# Mutating an antibody Fv against a PqqD family peptide chaperone

The target was the HPr-rel-A system PqqD family peptide chaperone from Labrys.

Target sequence: MTSADSVRYRAVAGLERTLLPDGCAVYDRGRREIHYLNPAATAILALCGTANDRESIAEALQGLFNLPAAPSEDVGACIDTLAEKGLIEIQIDPFGRTDRT

Starting Fv, with heavy (H:) and light (L:) chains each numbered sequentially: VH: DVQLQESGPSLVKPSQTLSLTCSVTGDSITSDEWSWIRKFPGNRLEYMGYVDSDGETEYNPSLKSRISITRDTSKNQYYLDLNSVTTEDTATYYCANDGIQYWGQGTLVTVSA VL: DIVLTQSPATLSVTPGNSVSLSCRASQSISFFLHWYQQKSHESPRLLIKYVAVLHSGIPSRFRGRGRGTRFRLSINSVETEDFGMYFCQQDLQLSYTFGGGTKLEIK

A model of the two together, with the target as the first chain:
């Protein structure tokens, strides 16, 4: 079942990651651009390796970084920034298929 | 539900090409990345490579000279060809989706003279 | 290649007790580490993605932690259905690799 409340994001293809001490450098072959991401942004981009929604991403970051609460606002802002940079995009589902777990 | 099923011969002679098919149901193969993994006797797992949603491939460097992964979107299938096999290629071969969340049942392929 | 070393190779436990399995990477993989379970005569199944994110349908008695080069999978109060092989796997680099596995068996 598709939830109209659940926008899902997926990382674009063709990204090459290089691990840095405090995040990663991401080379986007398609746009020929390099982006530097902090640890949280790196995790968010990785979590979008499969289509994923904001709430699930925030919960995953809470567990991964041992935070007292899910950082929903910070995750939302980071997702918007990653999408603006072209590193993630909204998952398009042409047939309304929704069995994503 | 996504389901994956491997098919192909269970016995291949050395120097021949090992060819396997993965049939996918419950999702379109153009909406995900699809992988081949094998498990050797002794429980060692090896990631072989994938084909992505655009049809582009990436392979394990140790296999790159003899592996090919292709797909047929009209049949919702993707394929493994492994050339010039030796007895060391005897393994259980699995297909799997992106993130290796769902695995096929596995098919044992024995390479023997 | 990034080598993942799992220890111990075999772990014997009485149901109801808790266990911890180790996975060590030959170089930092940050949080790009995942855990799989494989029972006899079954295909592997995903337990945990990205160190600590439980896959859908996995009981909360499974927990993961770690970062960098050292990772652990914990199982609180082991149940009889938990016996089998456990593998860690990294996907930081394209030559994705698996650990050699830990066999969890009944004591």
């Amino acid at each position: 079942m598709t939830s109209a409340d659940s926008v899902r994001y997926r990382a674009v293809a063709g990204l090459e990651r290089t691990l840095l001490p405090d995040g990663c450098a991401v080379y986007d072959r398609g746009r020929r651009e390099i982006h530097y991401l902090n640890p949280a942004a790196t995790a968010i981009l990785a979590l979008c390796g499969t289509a994923n929604d904001r709430e699930s991403i925030a919960e995953a970051l809470q567990g991964l970084f041992n935070l007292p609460a899910a950082p929903s606002e910070d995750v939302g802002a980071c997702i918007d920034t990653l999408a603006e940079k072209g590193l993630i995009e909204i998952q398009i589902d042409p047939f309304g298929r929704t069995d994503r777990t | 539900d996504v389901q994956l099923q491997e098919s192909g011969p269970s016995l291949v002679k050395p120097s021949q090409t090992l060819s396997l098919t993965c049939s996918v149901t419950g999702d379109s193969i153009t909406s995900d990345e699809w992988s081949w993994i094998r498990k050797f006797p002794g429980n060692r797992l090896e990631y072989m490579g994938y084909v992505d949603s655009d049809g582009e491939t990436e392979y394990n460097p140790s296999l790159k000279s003899r592996i090919s992964i292709t797909r047929d979107t009209s049949k919702n299938q993707y394929y493994l060809d492994l050339n010039s096999v030796t007895t060391e290629d005897t393994a259980t071969y699995y297909c799997a989706n992106d993130g290796i969340q769902y695995w096929g049942q596995g098919t044992l392929v024995t390479v023997s003279a | 290649d990034i080598v993942l070393t799992q220890s111990p190779a075999t772990l014997s436990v009485t149901p109801g007790n808790s266990v911890s399995l180790s996975c060590r990477a030959s170089q930092s993989i940050s949080f790009f580490l995942h855990w799989y379970q494989q029972k006899s005569h079954e295909s592997p199944r995903l337990l945990i993605k990205y160190v600590a994110v439980l896959h859908s349908g996995i009981p909360s008695r499974f927990r993961g932690r770690g970062r960098g080069t050292r990772f652990r999978l914990s199982i609180n109060s082991v149940e009889t259905e938990d016996f089998g092989m456990y593998f860690c796997q990294q996907d930081l680099q394209l030559s994705y690799t698996f650990g050699g596995g830990t066999k969890l068996e009944i004591k």

All structures were computer models, and every effect on binding was predicted from them, not measured.

Trial 1. H:Y102V and L:A52N replaced two residues that had no steady contact with the target. The variant was a better predicted binder and became the parent sequence. H:Val102 remained out of contact, while L:Asn52 hydrogen-bonded to the backbone of target Ala60 and lay against Leu64. The amide's reach to this helix probably helped, although the mutations were not tested separately.

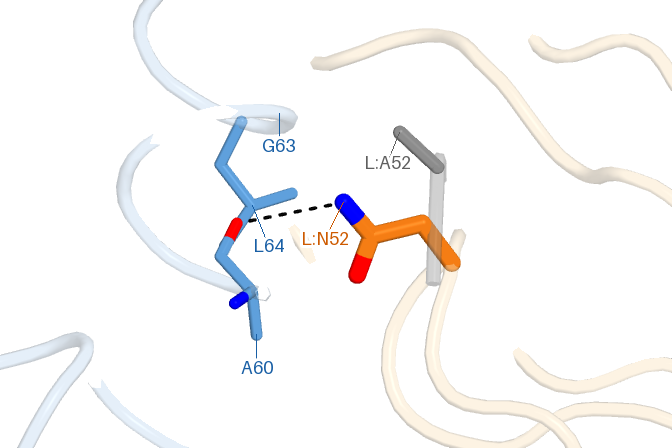
L:A52N beside target Ala60, Gly63 and Leu64, with the old side chain gray, the new one orange and target residues blue. In every panel, a dashed line is a polar contact in that particular model; some don't hold up in repeat predictions, and the text doesn't count them.

Trial 2. H:S53V, L:F31L and L:L92T were combined. H:Ser53 had grazed target Ala13, L:Phe31 had rested on Thr42, Ala43, Ala46 and Leu64, and L:Leu92 had covered Leu19. The result was a far poorer predicted binder and was discarded. No reliable complex could be modelled. Shrinking two hydrophobic contact residues at once may have left too little surface buried.

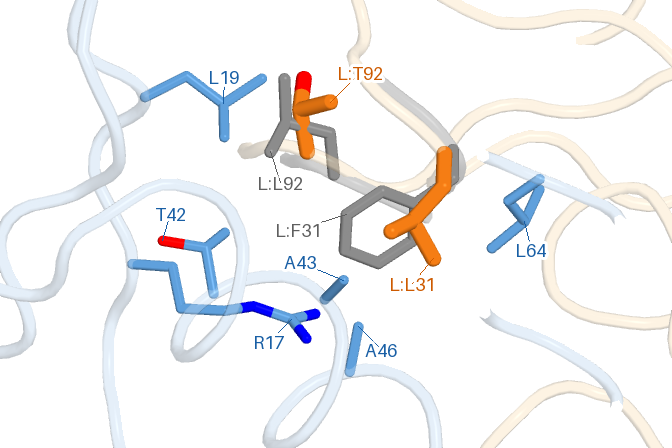
L:F31L and L:L92T with target Arg17, Leu19, Thr42, Ala43, Ala46 and Leu64.

Trial 3. H:S31G and L:S30A changed serines lying near target Arg10 and against Leu19, respectively, while L:Y50Q replaced a ring seated on Ala46, Leu47 and Thr50. Together they gave a much poorer predicted binder, and the parent sequence stood. The binding mode became uncertain. Loss of the tyrosine was a plausible cause, since glutamine offers little flat, nonpolar surface to a helix.

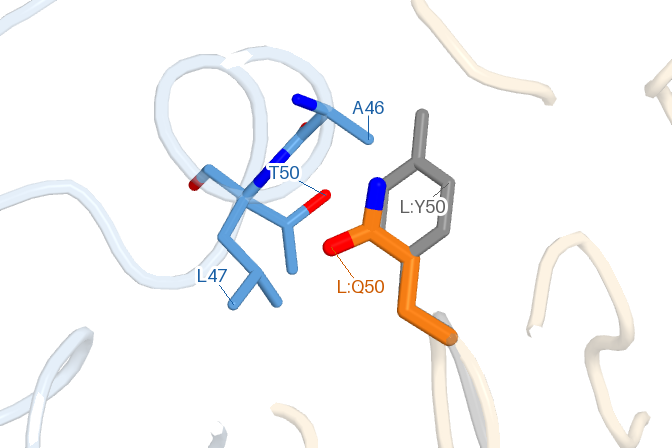
L:Y50Q, overlaid on the parent pose, with target Ala46, Leu47 and Thr50.

Trial 4. L:V53I and L:L92Y enlarged two side chains. The valine had only brushed target Leu47, Thr50 and Ala60, and the leucine had lain on Leu19. This pair made a far poorer predicted binder and was dropped. With no dependable model of the complex, crowding by the tyrosine or by the β-branched isoleucine could only be suspected.

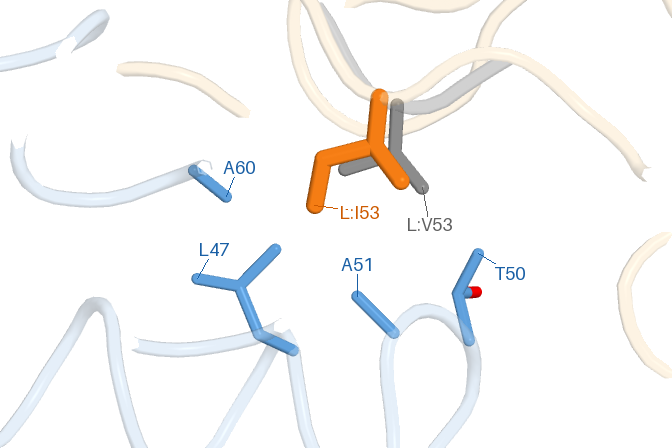
L:V53I, overlaid on the parent pose, near target Leu47, Thr50, Ala51 and Ala60.

Trial 5. H:S53R lengthened the serine beside target Ala13, and L:V53L replaced the valine at the edge of Leu47, Thr50 and Ala60. A better predicted binder emerged, and both mutations were kept. H:Arg53 lay along target Arg10 and hydrogen-bonded to the backbone of Ala11, while L:Leu53 settled onto Ala60. These closer contacts apparently outweighed any repulsion between the two arginines.

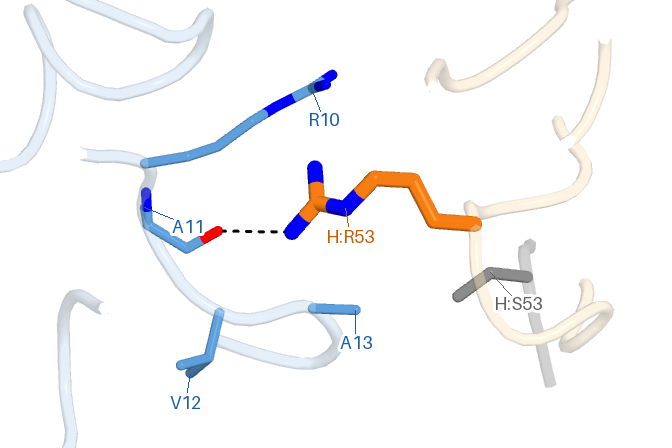
H:S53R with target Arg10, Ala11, Val12 and Ala13.

Trial 6. H:E33K, H:D98I and L:D91K removed three acidic residues. H:Glu33 had lightly touched target Arg10 and Ala13, H:Asp98 had formed a salt bridge with Arg10, and L:Asp91 had made a backbone hydrogen bond with Arg17. The variant was a far poorer predicted binder and was set aside. It had no convincing docked position, probably because it brought positive charge toward two target arginines while removing a salt bridge.

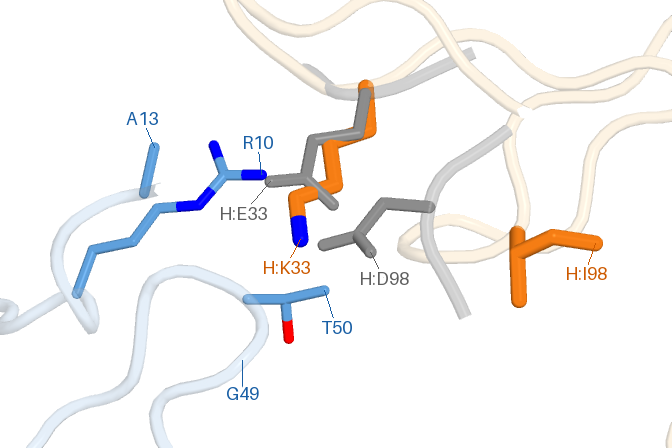
H:E33K and H:D98I, overlaid on the parent pose, with target Arg10, Ala13, Gly49 and Thr50.

Trial 7. H:E33N neutralized the glutamate near target Arg10 and Ala13, and L:L92R placed a charge where leucine had covered Leu19. The parent sequence was retained, as this was a much poorer predicted binder. Its placement on the target was unresolved. The new arginine may have been ill suited to a hydrophobic spot near target Arg17, and the lost acid may also have mattered.

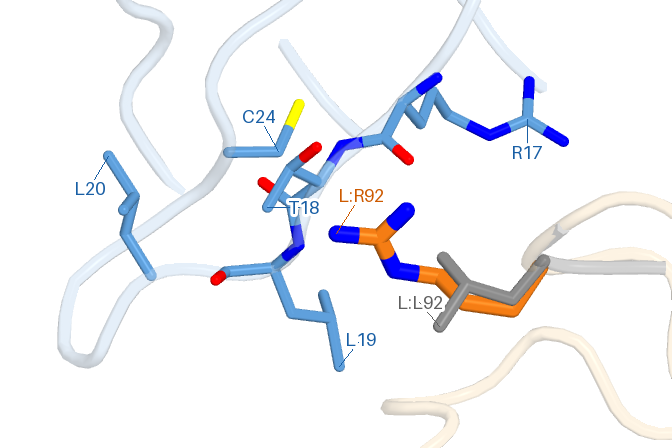
L:L92R, overlaid on the parent pose, with target Arg17, Thr18, Leu19, Leu20 and Cys24.

Trial 8. L:F31S removed the ring that contacted target Thr42, Ala43 and Leu64, while L:L53W added one in place of the leucine on Ala60. The combination proved a far poorer predicted binder and went no further. No trustworthy complex was obtained. Serine may have left the helical surface uncovered, or tryptophan may have been too large for its site.

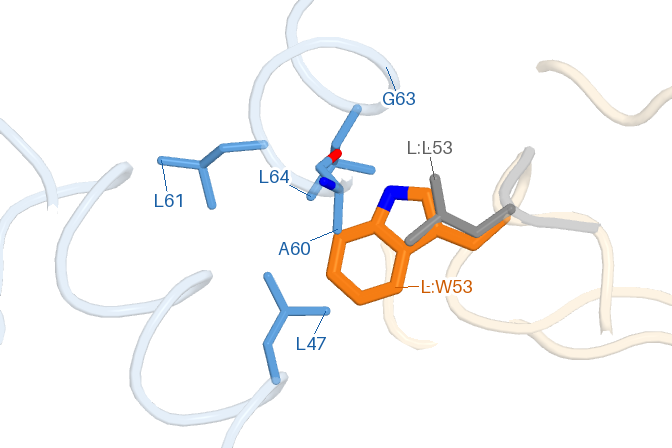
L:L53W, overlaid on the parent pose, among target Leu47, Ala60, Leu61, Gly63 and Leu64.

Trial 9. H:E58Y, H:G99A and L:V51A came next. Of the old residues, only H:Glu58 had steady contacts, pairing with target Arg29 but also sitting near the like-charged Glu16. The variant was a better predicted binder and took over as the parent sequence. H:Tyr58 and L:Ala51 made no steady contacts, and H:Ala99 just reached target Thr50. Nearby, L:Asn52 lost a hydrogen bond to the Gly63 backbone but packed against Leu64, while L:Leu53 gained contact with both. Closer packing, or relief of repulsion from Glu16, could have explained the gain.

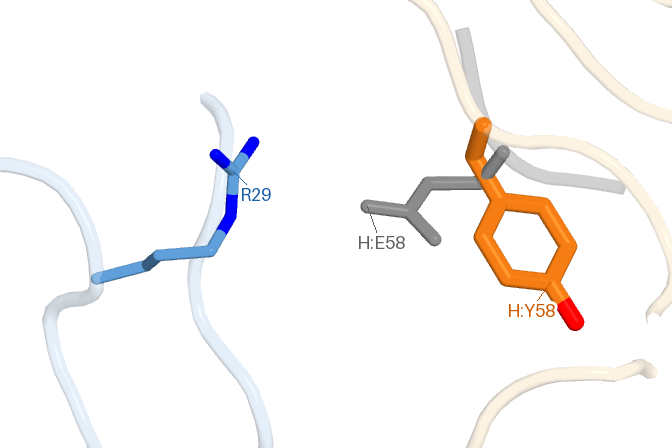
H:E58Y near target Arg29.

Trial 10. L:N52S shortened the asparagine lying against target Leu64, and L:Q93P replaced a glutamine that skimmed Arg17. This yielded a poorer predicted binder, so neither mutation was kept. The serine scarcely reached Leu64, and the proline stayed marginal to Arg17. The L:Asp91 backbone hydrogen bond with Arg17 and the H:Asp98 salt bridge with Arg10 both disappeared. Proline may have reshaped its loop, compounding the loss of packing.

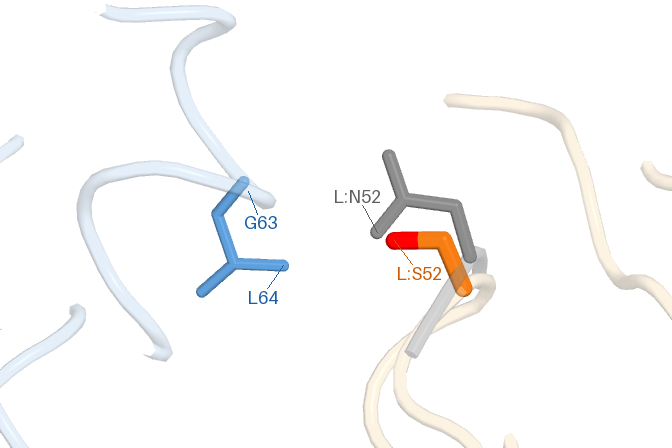
L:N52S beside target Gly63 and Leu64.

Trial 11. H:S31E, L:N52H and L:L53K were introduced together. H:Ser31 had made a backbone hydrogen bond with target Arg10, L:Asn52 had contacted Leu64, and L:Leu53 had covered Gly63 and Leu64. The outcome was a far poorer predicted binder, leaving the parent sequence unchanged. H:Glu31 preserved the hydrogen bond, but L:His52 touched Leu64 only lightly and L:Lys53 merely grazed Ala60. Weaker packing on this nonpolar helix was the likely cost.

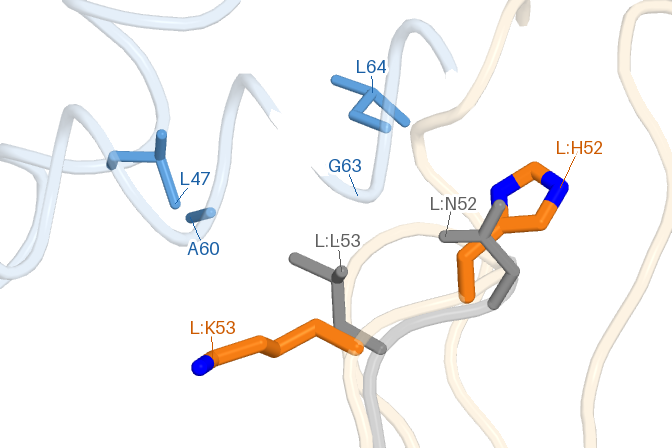
L:L53K and L:N52H with target Leu47, Ala60, Gly63 and Leu64.

Trial 12. H:D27Y replaced an aspartate paired with target Arg100. H:R53D reversed the charge of an arginine that lay along Arg10, bonded to the Ala11 backbone and paired with Glu89. L:F32L removed a ring touching Arg17, Thr42 and Ala46. The variant was a much poorer predicted binder and was abandoned. Its binding mode was uncertain, and with three contact sites altered, the loss could not be assigned to any one.

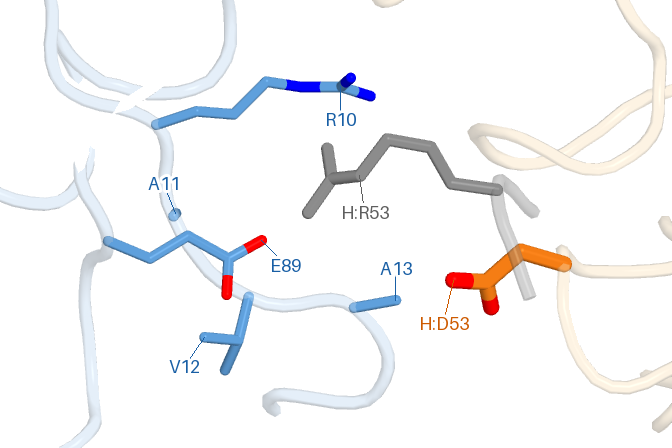
H:R53D with target Arg10, Ala11, Val12, Ala13 and Glu89.

Trial 13. H:S31G, H:E33D and H:I100L each changed the heavy chain. The serine had made a backbone hydrogen bond with target Arg10, the glutamate had only brushed that residue, and the isoleucine had no steady contact. These mutations produced a better predicted binder and were carried forward. H:Gly31 kept the hydrogen bond, and H:Leu100 stayed out of contact. H:Asp33 formed a salt bridge with Arg10 as H:Asp98 lost its own, suggesting that the shorter acid was well placed to take over. The gain also indicated that H:S31G alone was unlikely to explain trial 3.

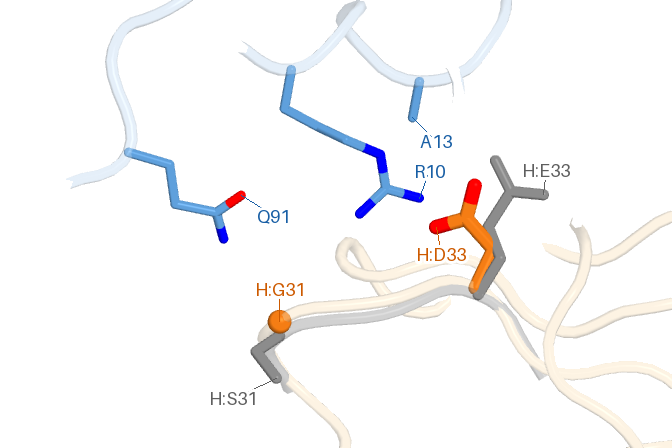
H:S31G and H:E33D with target Arg10, Ala13 and Gln91.

Trial 14. H:R53K and L:F31Y were chemically conservative. The arginine had engaged target Arg10, Ala11, Ala13 and Glu89, and the phenylalanine had rested on Thr42, Ala43 and Leu64. The pair gave a far poorer predicted binder and was rejected. No reliable complex was found. Lysine may have failed to reproduce the guanidinium's several contacts, or the tyrosine hydroxyl may have lacked room against the helices.

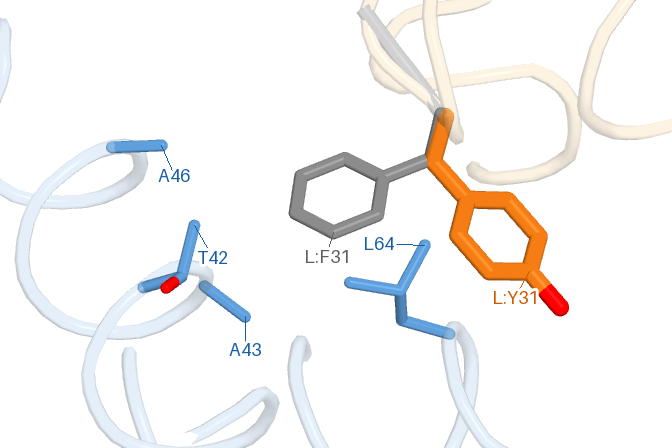
L:F31Y, overlaid on the parent pose, with target Thr42, Ala43, Ala46 and Leu64.

Trial 15. H:V102Y restored the original tyrosine, alongside L:S95N and L:Y96K. None of the replaced residues had steady target contacts. The variant was a better predicted binder and became the parent sequence. The new side chains also stayed clear of the target, but H:Tyr50 gained packing on Ala13 and a hydrogen bond to the Gly14 backbone, and L:Leu92 gained a backbone hydrogen bond with Arg17. The benefit was presumably indirect, through repositioned loops.

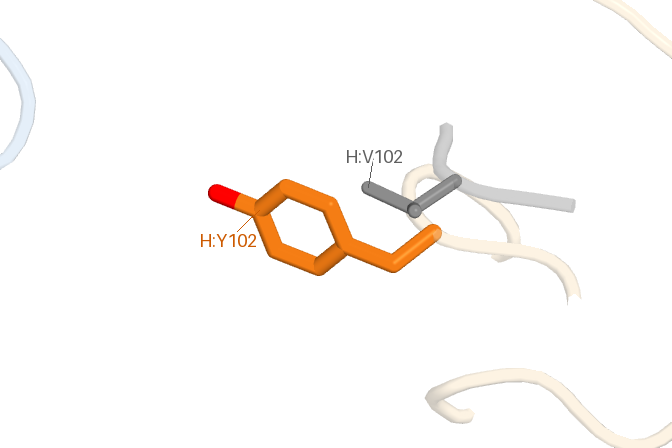
H:V102Y, with no target residue close enough to be drawn.

The design from trial 15 was the best overall, a far better predicted binder than the starting Fv, with a confidently modelled interface.

Final sequence: VH: DVQLQESGPSLVKPSQTLSLTCSVTGDSITGDDWSWIRKFPGNRLEYMGYVDRDGETYYNPSLKSRISITRDTSKNQYYLDLNSVTTEDTATYYCANDALQYWGQGTLVTVSA VL: DIVLTQSPATLSVTPGNSVSLSCRASQSISFFLHWYQQKSHESPRLLIKYANLLHSGIPSRFRGRGRGTRFRLSINSVETEDFGMYFCQQDLQLNKTFGGGTKLEIK

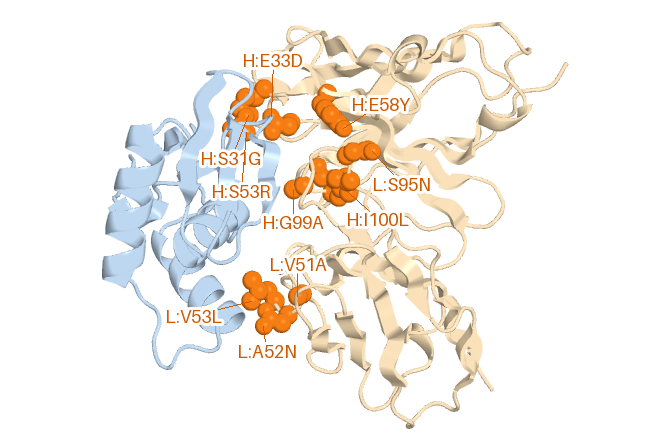
The whole final complex, with the target pale blue, the binder pale orange and side chains that differ from the start as orange spheres.

The predictions favored nonpolar cover for the target's helices: aromatic L:Phe31, L:Phe32 and L:Tyr50 across Thr42, Ala43, Ala46 and Leu47, and L:Leu53 over Ala60, Gly63 and Leu64. Beside these, the amide of L:Asn52 reached the Gly63 backbone. Target Leu19 suited the medium-sized hydrophobic L:Leu92, which joined L:Asp91 in making backbone hydrogen bonds with Arg17. Around target Arg10, the models favored the short acids H:Asp32 and H:Asp33, with H:Arg53 reaching the Ala11 backbone and H:Tyr50 covering Ala13.

They disfavored variants that removed the acids near Arg10, replaced L:Leu92, H:Arg53 or the light-chain rings, or put a very bulky or charged side chain in place of L:Leu53. Because every trial combined mutations, these preferences remained inferences about individual positions.